Client: The target is a bacterial UDP-N-acetylbacillosamine N-acetyltransferase. What is the site like where my 90-residue minibinder sits?

Target sequence: MELSGGRKLLIAGASGFGKEVLFCAKDCFGLPAERLAEVACFLETLAFCETTRSVLGVPVISDAEFDPELYEVVVAIGDPGTRRKIVEGLPEGTRFRTLIHPSACVSDWVEIGAGSVITAGCVVTTDIRLGAHTHLNLLTTVGHDTVAGDYLTTAPGAKLSGSCHFGDRVYIGTNAAVRQGIRLCDDVTIGMGAMVVRDIEEPGVYVGSPAKRLER

Starting binder sequence: SSYSDFEPMTPAELIDLIMRLLGRLFRGEASREEFEDLILAMMVLEDKLKAAGDPDADEHKGHVNDIIRVGPPAVPETTAFLKRLKARLQ

Structure prediction before any mutation:
Amino acid sequence: MELSGGRKLLIAGASGFGKEVLFCAKDCFGLPAERLAEVACFLETLAFCETTRSVLGVPVISDAEFDPELYEVVVAIGDPGTRRKIVEGLPEGTRFRTLIHPSACVSDWVEIGAGSVITAGCVVTTDIRLGAHTHLNLLTTVGHDTVAGDYLTTAPGAKLSGSCHFGDRVYIGTNAAVRQGIRLCDDVTIGMGAMVVRDIEEPGVYVGSPAKRLER
Amino acid sequence: SSYSDFEPMTPAELIDLIMRLLGRLFRGEASREEFEDLILAMMVLEDKLKAAGDPDADEHKGHVNDIIRVGPPAVPETTAFLKRLKARLQ
Repeated sequence: MELSGGRKLLIAGASGFGKEVLFCAKDCFGLPAERLAEVACFLETLAFCETTRSVLGVPVISDAEFDPELYEVVVAIGDPGTRRKIVEGLPEGTRFRTLIHPSACVSDWVEIGAGSVITAGCVVTTDIRLGAHTHLNLLTTVGHDTVAGDYLTTAPGAKLSGSCHFGDRVYIGTNAAVRQGIRLCDDVTIGMGAMVVRDIEEPGVYVGSPAKRLER
Repeated sequence: SSYSDFEPMTPAELIDLIMRLLGRLFRGEASREEFEDLILAMMVLEDKLKAAGDPDADEHKGHVNDIIRVGPPAVPETTAFLKRLKARLQ
């Protein structure tokens, strides 16, 4: 992987999924861990930087130090609503970078929006469109003809069948599955291990097999 | 159980129930119903913290989301947070 204009990769978020993104990026660069500081940085808050200026041997910079001309950015915050807020708060002209792990199988008939992360072992087959800032976590599969909006987020092992339509900020939990031909509206969370067998037209949290809305 | 079954409980009572259910989830002992009850109890606590303007409401929401989304791996940090929250609320 080569970034244009001598830019470095900037991973916004240095804990949790940010470390997973660094692992993905390492394999994309094809570099040993000790050389990652040459090509990558984390972005964190001023408060974080008061105590921590390096994570996994990679420098951490603060919001005050961010210059969009120096970086291509990936936002590594797992919560899709929070990730959207961070993306929208970045300066105009920010360049986003999509990372696809070398072990992922992504066909030529797949479109993936800017700033996305497709991690190890994912399979994204054919005639698929995924929006901006998508996170497909380890071993996620996406079937033919599926379309998703922005900020689609999966936990490891999610199985998204073909011909599905997802709105924005949909979250699919660990080992959850979505039946072929399902529509999910915006702001739906599918809990760990849930089996979605019907369209979902209301935002909310859905758990179980068959998946049902938890009522508040 | 339902959301309304947990609404009468105090935050301290909810935290004790949640921590017991988190333990069962972590050990692989929680039933599907217990997982649902765990999530509902955590949501009731979330709403009580928000209504009170509690400074830990946003962190609690993050832990609720983690339990819903990934389950057992999120238990240690969630439990540590709830112990601190309970101590502060006493």

Consultant: It is mostly loops, with a little strand. The target offers hydrophobic side chains at Met192, Val205, Val207 and Leu214, charges at Asp79, Lys212 and Arg216, and backbone groups available for hydrogen bonds. The binder faces it mainly with helices 3 and 4. Every structure and binding effect here comes from computation, not experiment. Each mutant is compared with the parent sequence, meaning the best design up to that point.

Client: What does Glu46Tyr + Asp47Met do in the binder's helix 3?

Consultant: That mutant is expected to be a far weaker binder. Both original carboxylates form salt bridges with the target's Arg216, and with neutral, bulkier replacements the binder has no reliable placement. Lost charge pairing is a plausible cause, though the two changes cannot be judged separately here.

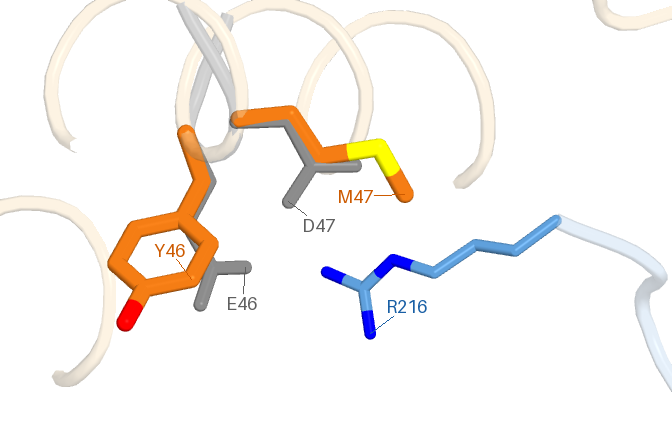
Glu46Tyr + Asp47Met is laid onto the parent's pose beside target Arg216, with old side chains gray, new ones orange and target residues blue. Dashes in these pictures mark polar contacts in a single prediction; the text counts only contacts that most of the models share.

Client: And Arg69Glu + Val70Met, in helix 4?

Consultant: A much weaker binder is expected. The binder's Arg69 pairs with target Asp79, lies against Tyr171 and hydrogen-bonds through its backbone to Thr174, while Val70 only grazes the target. The mutant's position is uncertain. Glutamate may be repelled by Asp79, but the methionine could also contribute.

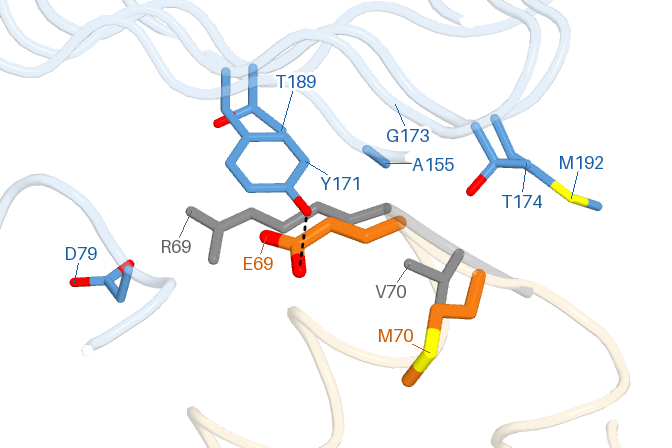
Arg69Glu + Val70Met is shown with target residues including Asp79, Tyr171, Thr174 and Met192.

Client: How does Tyr3Arg fare, in helix 1?

Consultant: Predicted binding is about the same, so the parent sequence stays. Tyrosine rests against the target's Arg216, and arginine does too, despite the like charge. This contact apparently does not need an aromatic ring.

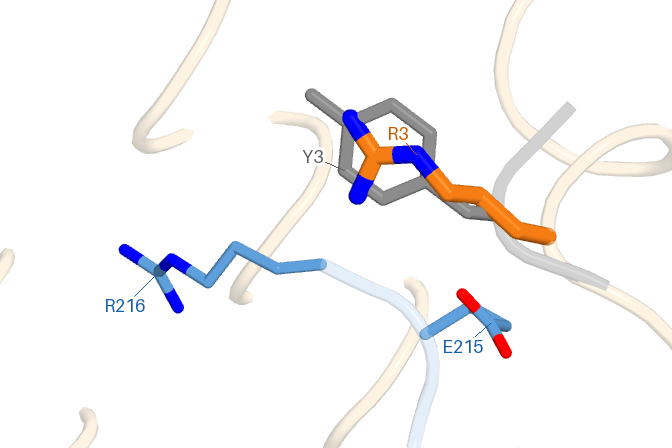
Tyr3Arg is shown beside target Glu215 and Arg216.

Client: What about Glu7Ala, in the same helix?

Consultant: It is expected to bind about as well as the parent sequence, and is not kept. Neither side chain holds a lasting contact with the target. Elsewhere, the binder's Arg32 gains a hydrogen bond to the backbone of target Ser209, with no evident benefit.

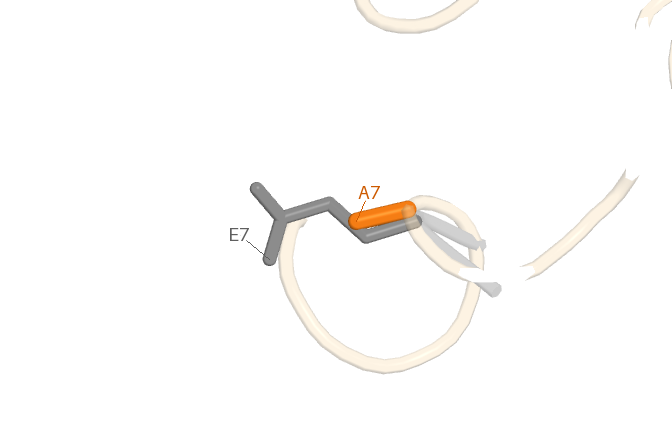
Glu7Ala is shown with no target residue near enough to draw.

Client: What happens with Asp47Ser?

Consultant: This one is expected to be a weaker binder. Aspartate's salt bridge to target Arg216 gives way to a faint touch from serine, and the binder's Met43 also loses its contact with that arginine. The carboxylate may both attract Arg216 and hold it where neighboring side chains can reach it.

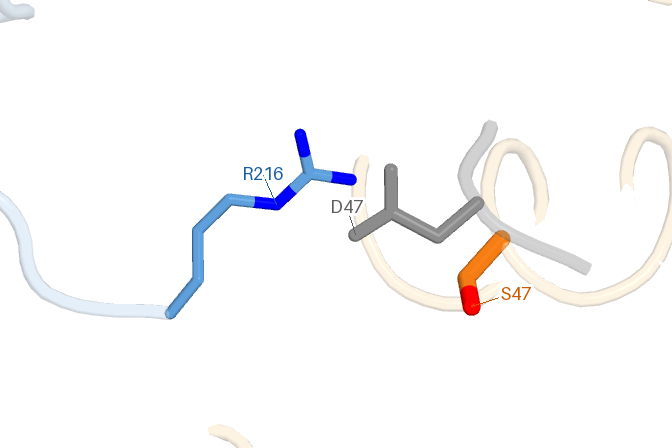
Asp47Ser is shown next to target Arg216.

Client: And Ile68Ser + Arg69Lys, in helix 4?

Consultant: The prediction is a far weaker binder, with no dependable bound arrangement. In the parent sequence, Ile68 sits against target Val205 and shares a backbone hydrogen bond with Met192. Serine offers much less hydrophobic surface, while lysine keeps the charge of Arg69 but lacks its flat, branched guanidinium group. Either loss could matter.

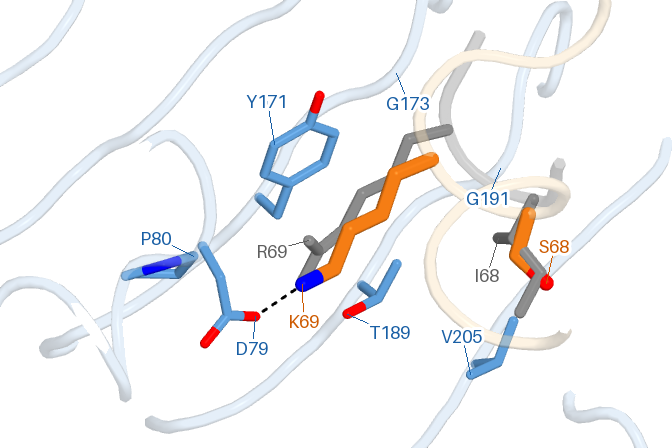
Ile68Ser + Arg69Lys is shown with target residues including Asp79, Tyr171 and Val205.

Client: What does Phe35Ala do, in helix 3?

Consultant: Weaker binding is expected. The phenyl ring lies against the target's Met192, whereas alanine makes no persistent contact. Methionine's flexible, sulfur-containing side chain pairs well with aromatic rings, so uncovering it probably accounts for the cost.

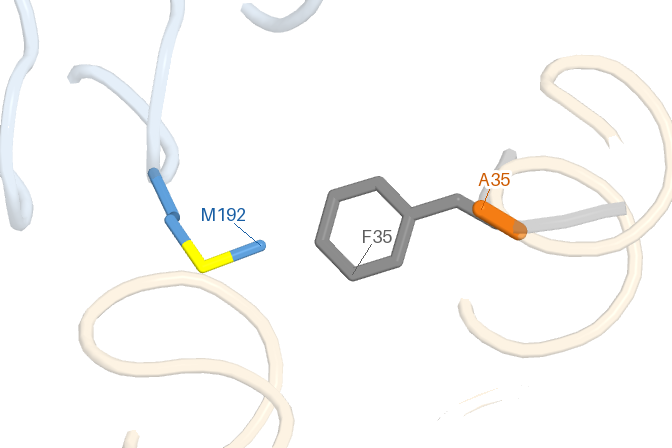
Phe35Ala is shown beside target Met192.

Client: How about Ile68Trp?

Consultant: It is expected to be a much weaker binder. Isoleucine fits against target Val205 while its backbone bonds to Met192, but the tryptophan mutant cannot be placed with confidence. A likely reading is that the indole is too large for a spot where the two backbones come so close.

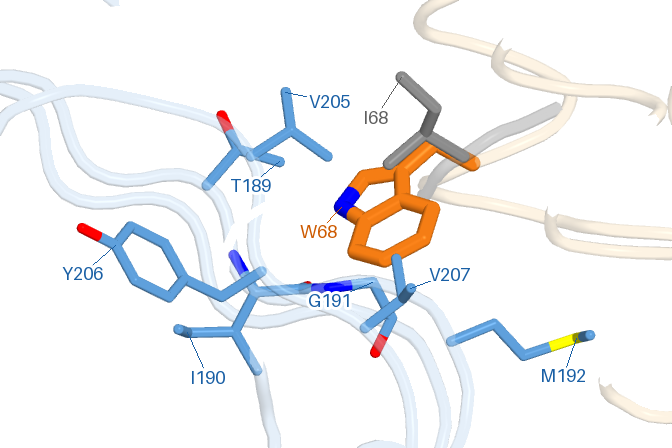
Ile68Trp is laid onto the parent's pose among target residues including Met192, Val205 and Val207.

Client: What comes of Arg32Glu, in helix 3?

Consultant: This mutant is expected to be a stronger binder, and it becomes the parent sequence. Arginine only brushes target Ser209, while glutamate hydrogen-bonds to its backbone. A carboxylate is a good partner for a backbone NH. Still, Arg32 also bonds to that backbone in the Glu7Ala mutant without benefit, so the new bond may not explain the gain.

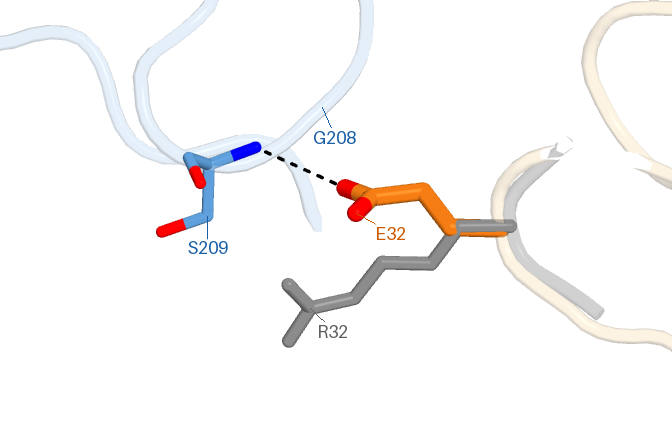
Arg32Glu is shown with target Gly208 and Ser209.

Client: And Pro72Phe, in helix 5?

Consultant: Against the new parent sequence, a weaker binder is expected. Proline nestles against target Met192, and phenylalanine finds no stable contact. A salt bridge appears between binder Glu36 and target Lys212 but does not make up the difference. Proline's compact ring, or its restraint on the backbone, may be what suits this position.

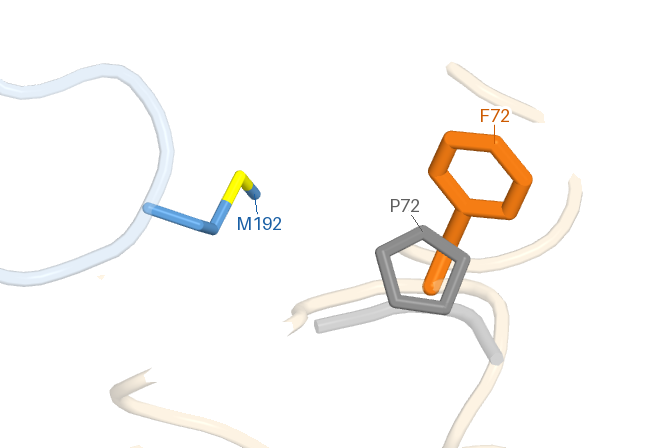
Pro72Phe is shown near target Met192.

Client: What about Ile39Val + Met43Trp, both in helix 3?

Consultant: The pair is expected to give a far stronger binder, and both changes join Arg32Glu in the parent sequence. Valine keeps isoleucine's contact with target Leu214. In the outgoing parent, Met43 leans only on target Arg216, whereas tryptophan spans Val205, Leu214 and Arg216. The binder's Leu40 also settles against Leu214. The broad indole plausibly covers this patch better, and the smaller valine may give it room, but neither change is seen alone.

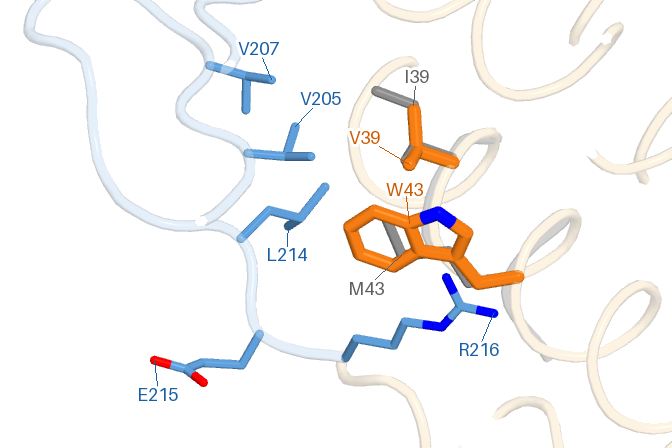
Ile39Val + Met43Trp is shown with target residues including Val205, Leu214 and Arg216.

Client: How does Glu36Trp + Pro72Trp compare?

Consultant: Far weaker binding is predicted. In helix 3, Glu36 lies along target Val207 and Leu214 and forms a salt bridge with Lys212. Tryptophan preserves the packing but cannot pair with the charge. At binder position 72, the contact with target Met192 disappears, as it does with phenylalanine. Both losses may count, and a new contact between binder Glu32 and target Gly208 does not offset them.

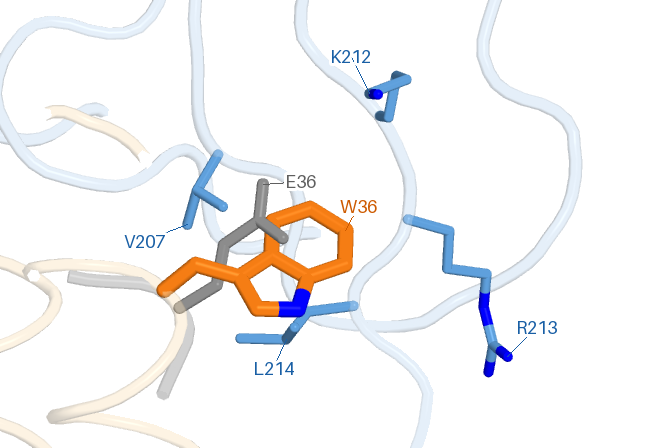
Glu36Trp is shown with target Val207, Lys212, Arg213 and Leu214.

Client: What is the effect of Glu32Gly + Val39Ala?

Consultant: Expected binding is essentially unchanged, and the parent sequence stands. Glycine gives up the hydrogen bond to target Ser209, and alanine scarcely reaches Leu214, while the binder's Arg69 gains contact with target Thr189. Either the lost contacts matter little in this background or something compensates for them. The contacts do not settle which.

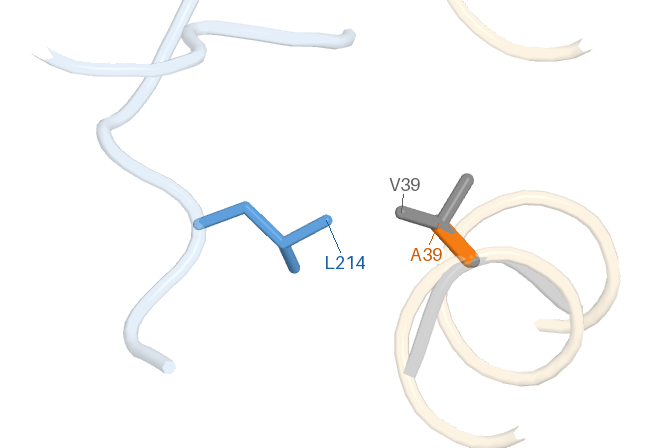
Val39Ala is shown beside target Leu214.

Client: And Trp43Met + Val70Met?

Consultant: That is expected to be a much weaker binder. Methionine at 43 reaches target Val205 and Arg216 but not Leu214, and the binder's Leu40 loses Leu214 as well. Position 70 only skims target Thr174 and Met192 with either side chain. This fits a useful role for tryptophan, but both mutants carrying Val70Met fare badly, so that change may share the blame.

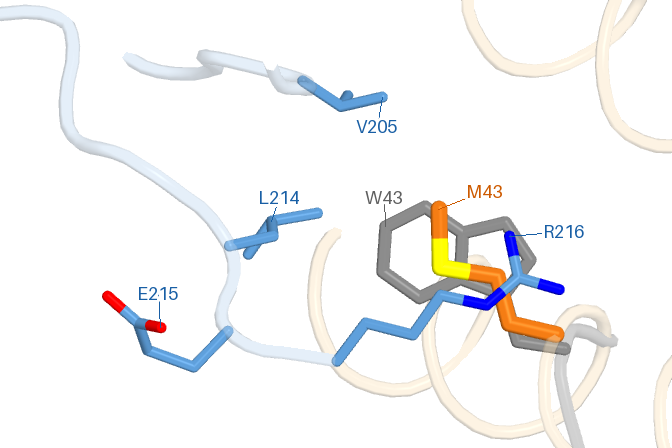
Trp43Met is shown with target Val205, Leu214, Glu215 and Arg216.

Client: What does Tyr3Phe do?

Consultant: It is expected to be neither a stronger nor a weaker binder, so tyrosine stays. Phenylalanine lies against target Arg216 just as tyrosine does, which suggests that the hydroxyl adds little.

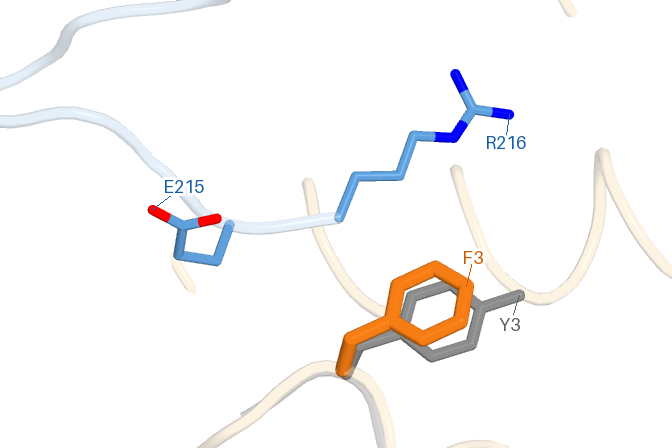
Tyr3Phe is shown beside target Glu215 and Arg216.

Client: How about Leu40Met + Arg69Tyr?

Consultant: The expectation is a weaker binder. Methionine keeps leucine's contact with target Leu214 and adds Glu215. Tyrosine retains the packing against target Tyr171 and the backbone bond to Thr174, and adds Thr189, but it meets Asp79 with a hydrogen bond in place of a salt bridge. Losing that charge pair may outweigh the added contacts, though a cost from the more flexible methionine cannot be excluded.

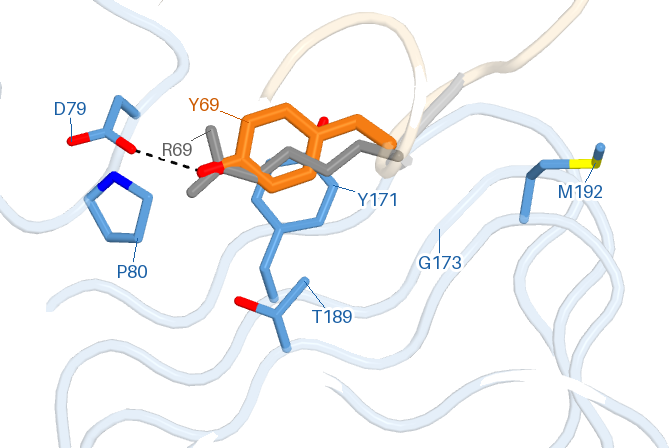
Arg69Tyr is shown with target residues including Asp79, Tyr171 and Thr189.

Client: Which design comes out best overall?

Consultant: The one carrying Arg32Glu + Ile39Val + Met43Trp. It is expected to be a far stronger binder than the starting design, and its interface is modelled with confidence.

Final binder sequence: SSYSDFEPMTPAELIDLIMRLLGRLFRGEASEEEFEDLVLAMWVLEDKLKAAGDPDADEHKGHVNDIIRVGPPAVPETTAFLKRLKARLQ

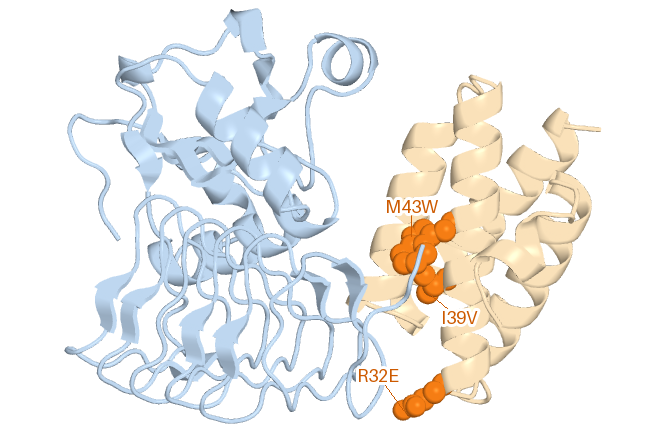
The whole final complex is shown with the target pale blue, the binder pale orange and side chains that differ from the start as orange spheres.

Client: So what does this target want from a binder?

Consultant: The predictions favor well-fitted hydrophobic cover, flanked by matching charges. On the binder, Trp43 with Val39 and Leu40 covers the target patch around Val205 and Leu214. Aromatic Phe35 and compact Pro72 sit against target Met192, and a medium-sized aliphatic residue, Ile68, fits where the backbones meet.

For charge, they favor acidic side chains facing target Arg216, with clearer evidence for Asp47 than for Glu46. They also favor Arg69 opposite target Asp79 and Glu36 opposite target Lys212, although those preferences rest on paired changes. Glutamate is preferred to arginine at binder position 32, but its hydrogen bond may be dispensable. Positions 3 and 7 tolerate the replacements tried.

The predictions argue against removing or reversing the paired charges, trimming Phe35 to alanine, or putting large aromatics at 68 or 72, and Val70Met remains suspect. Added bulk appears to help only where the target has a surface to receive it.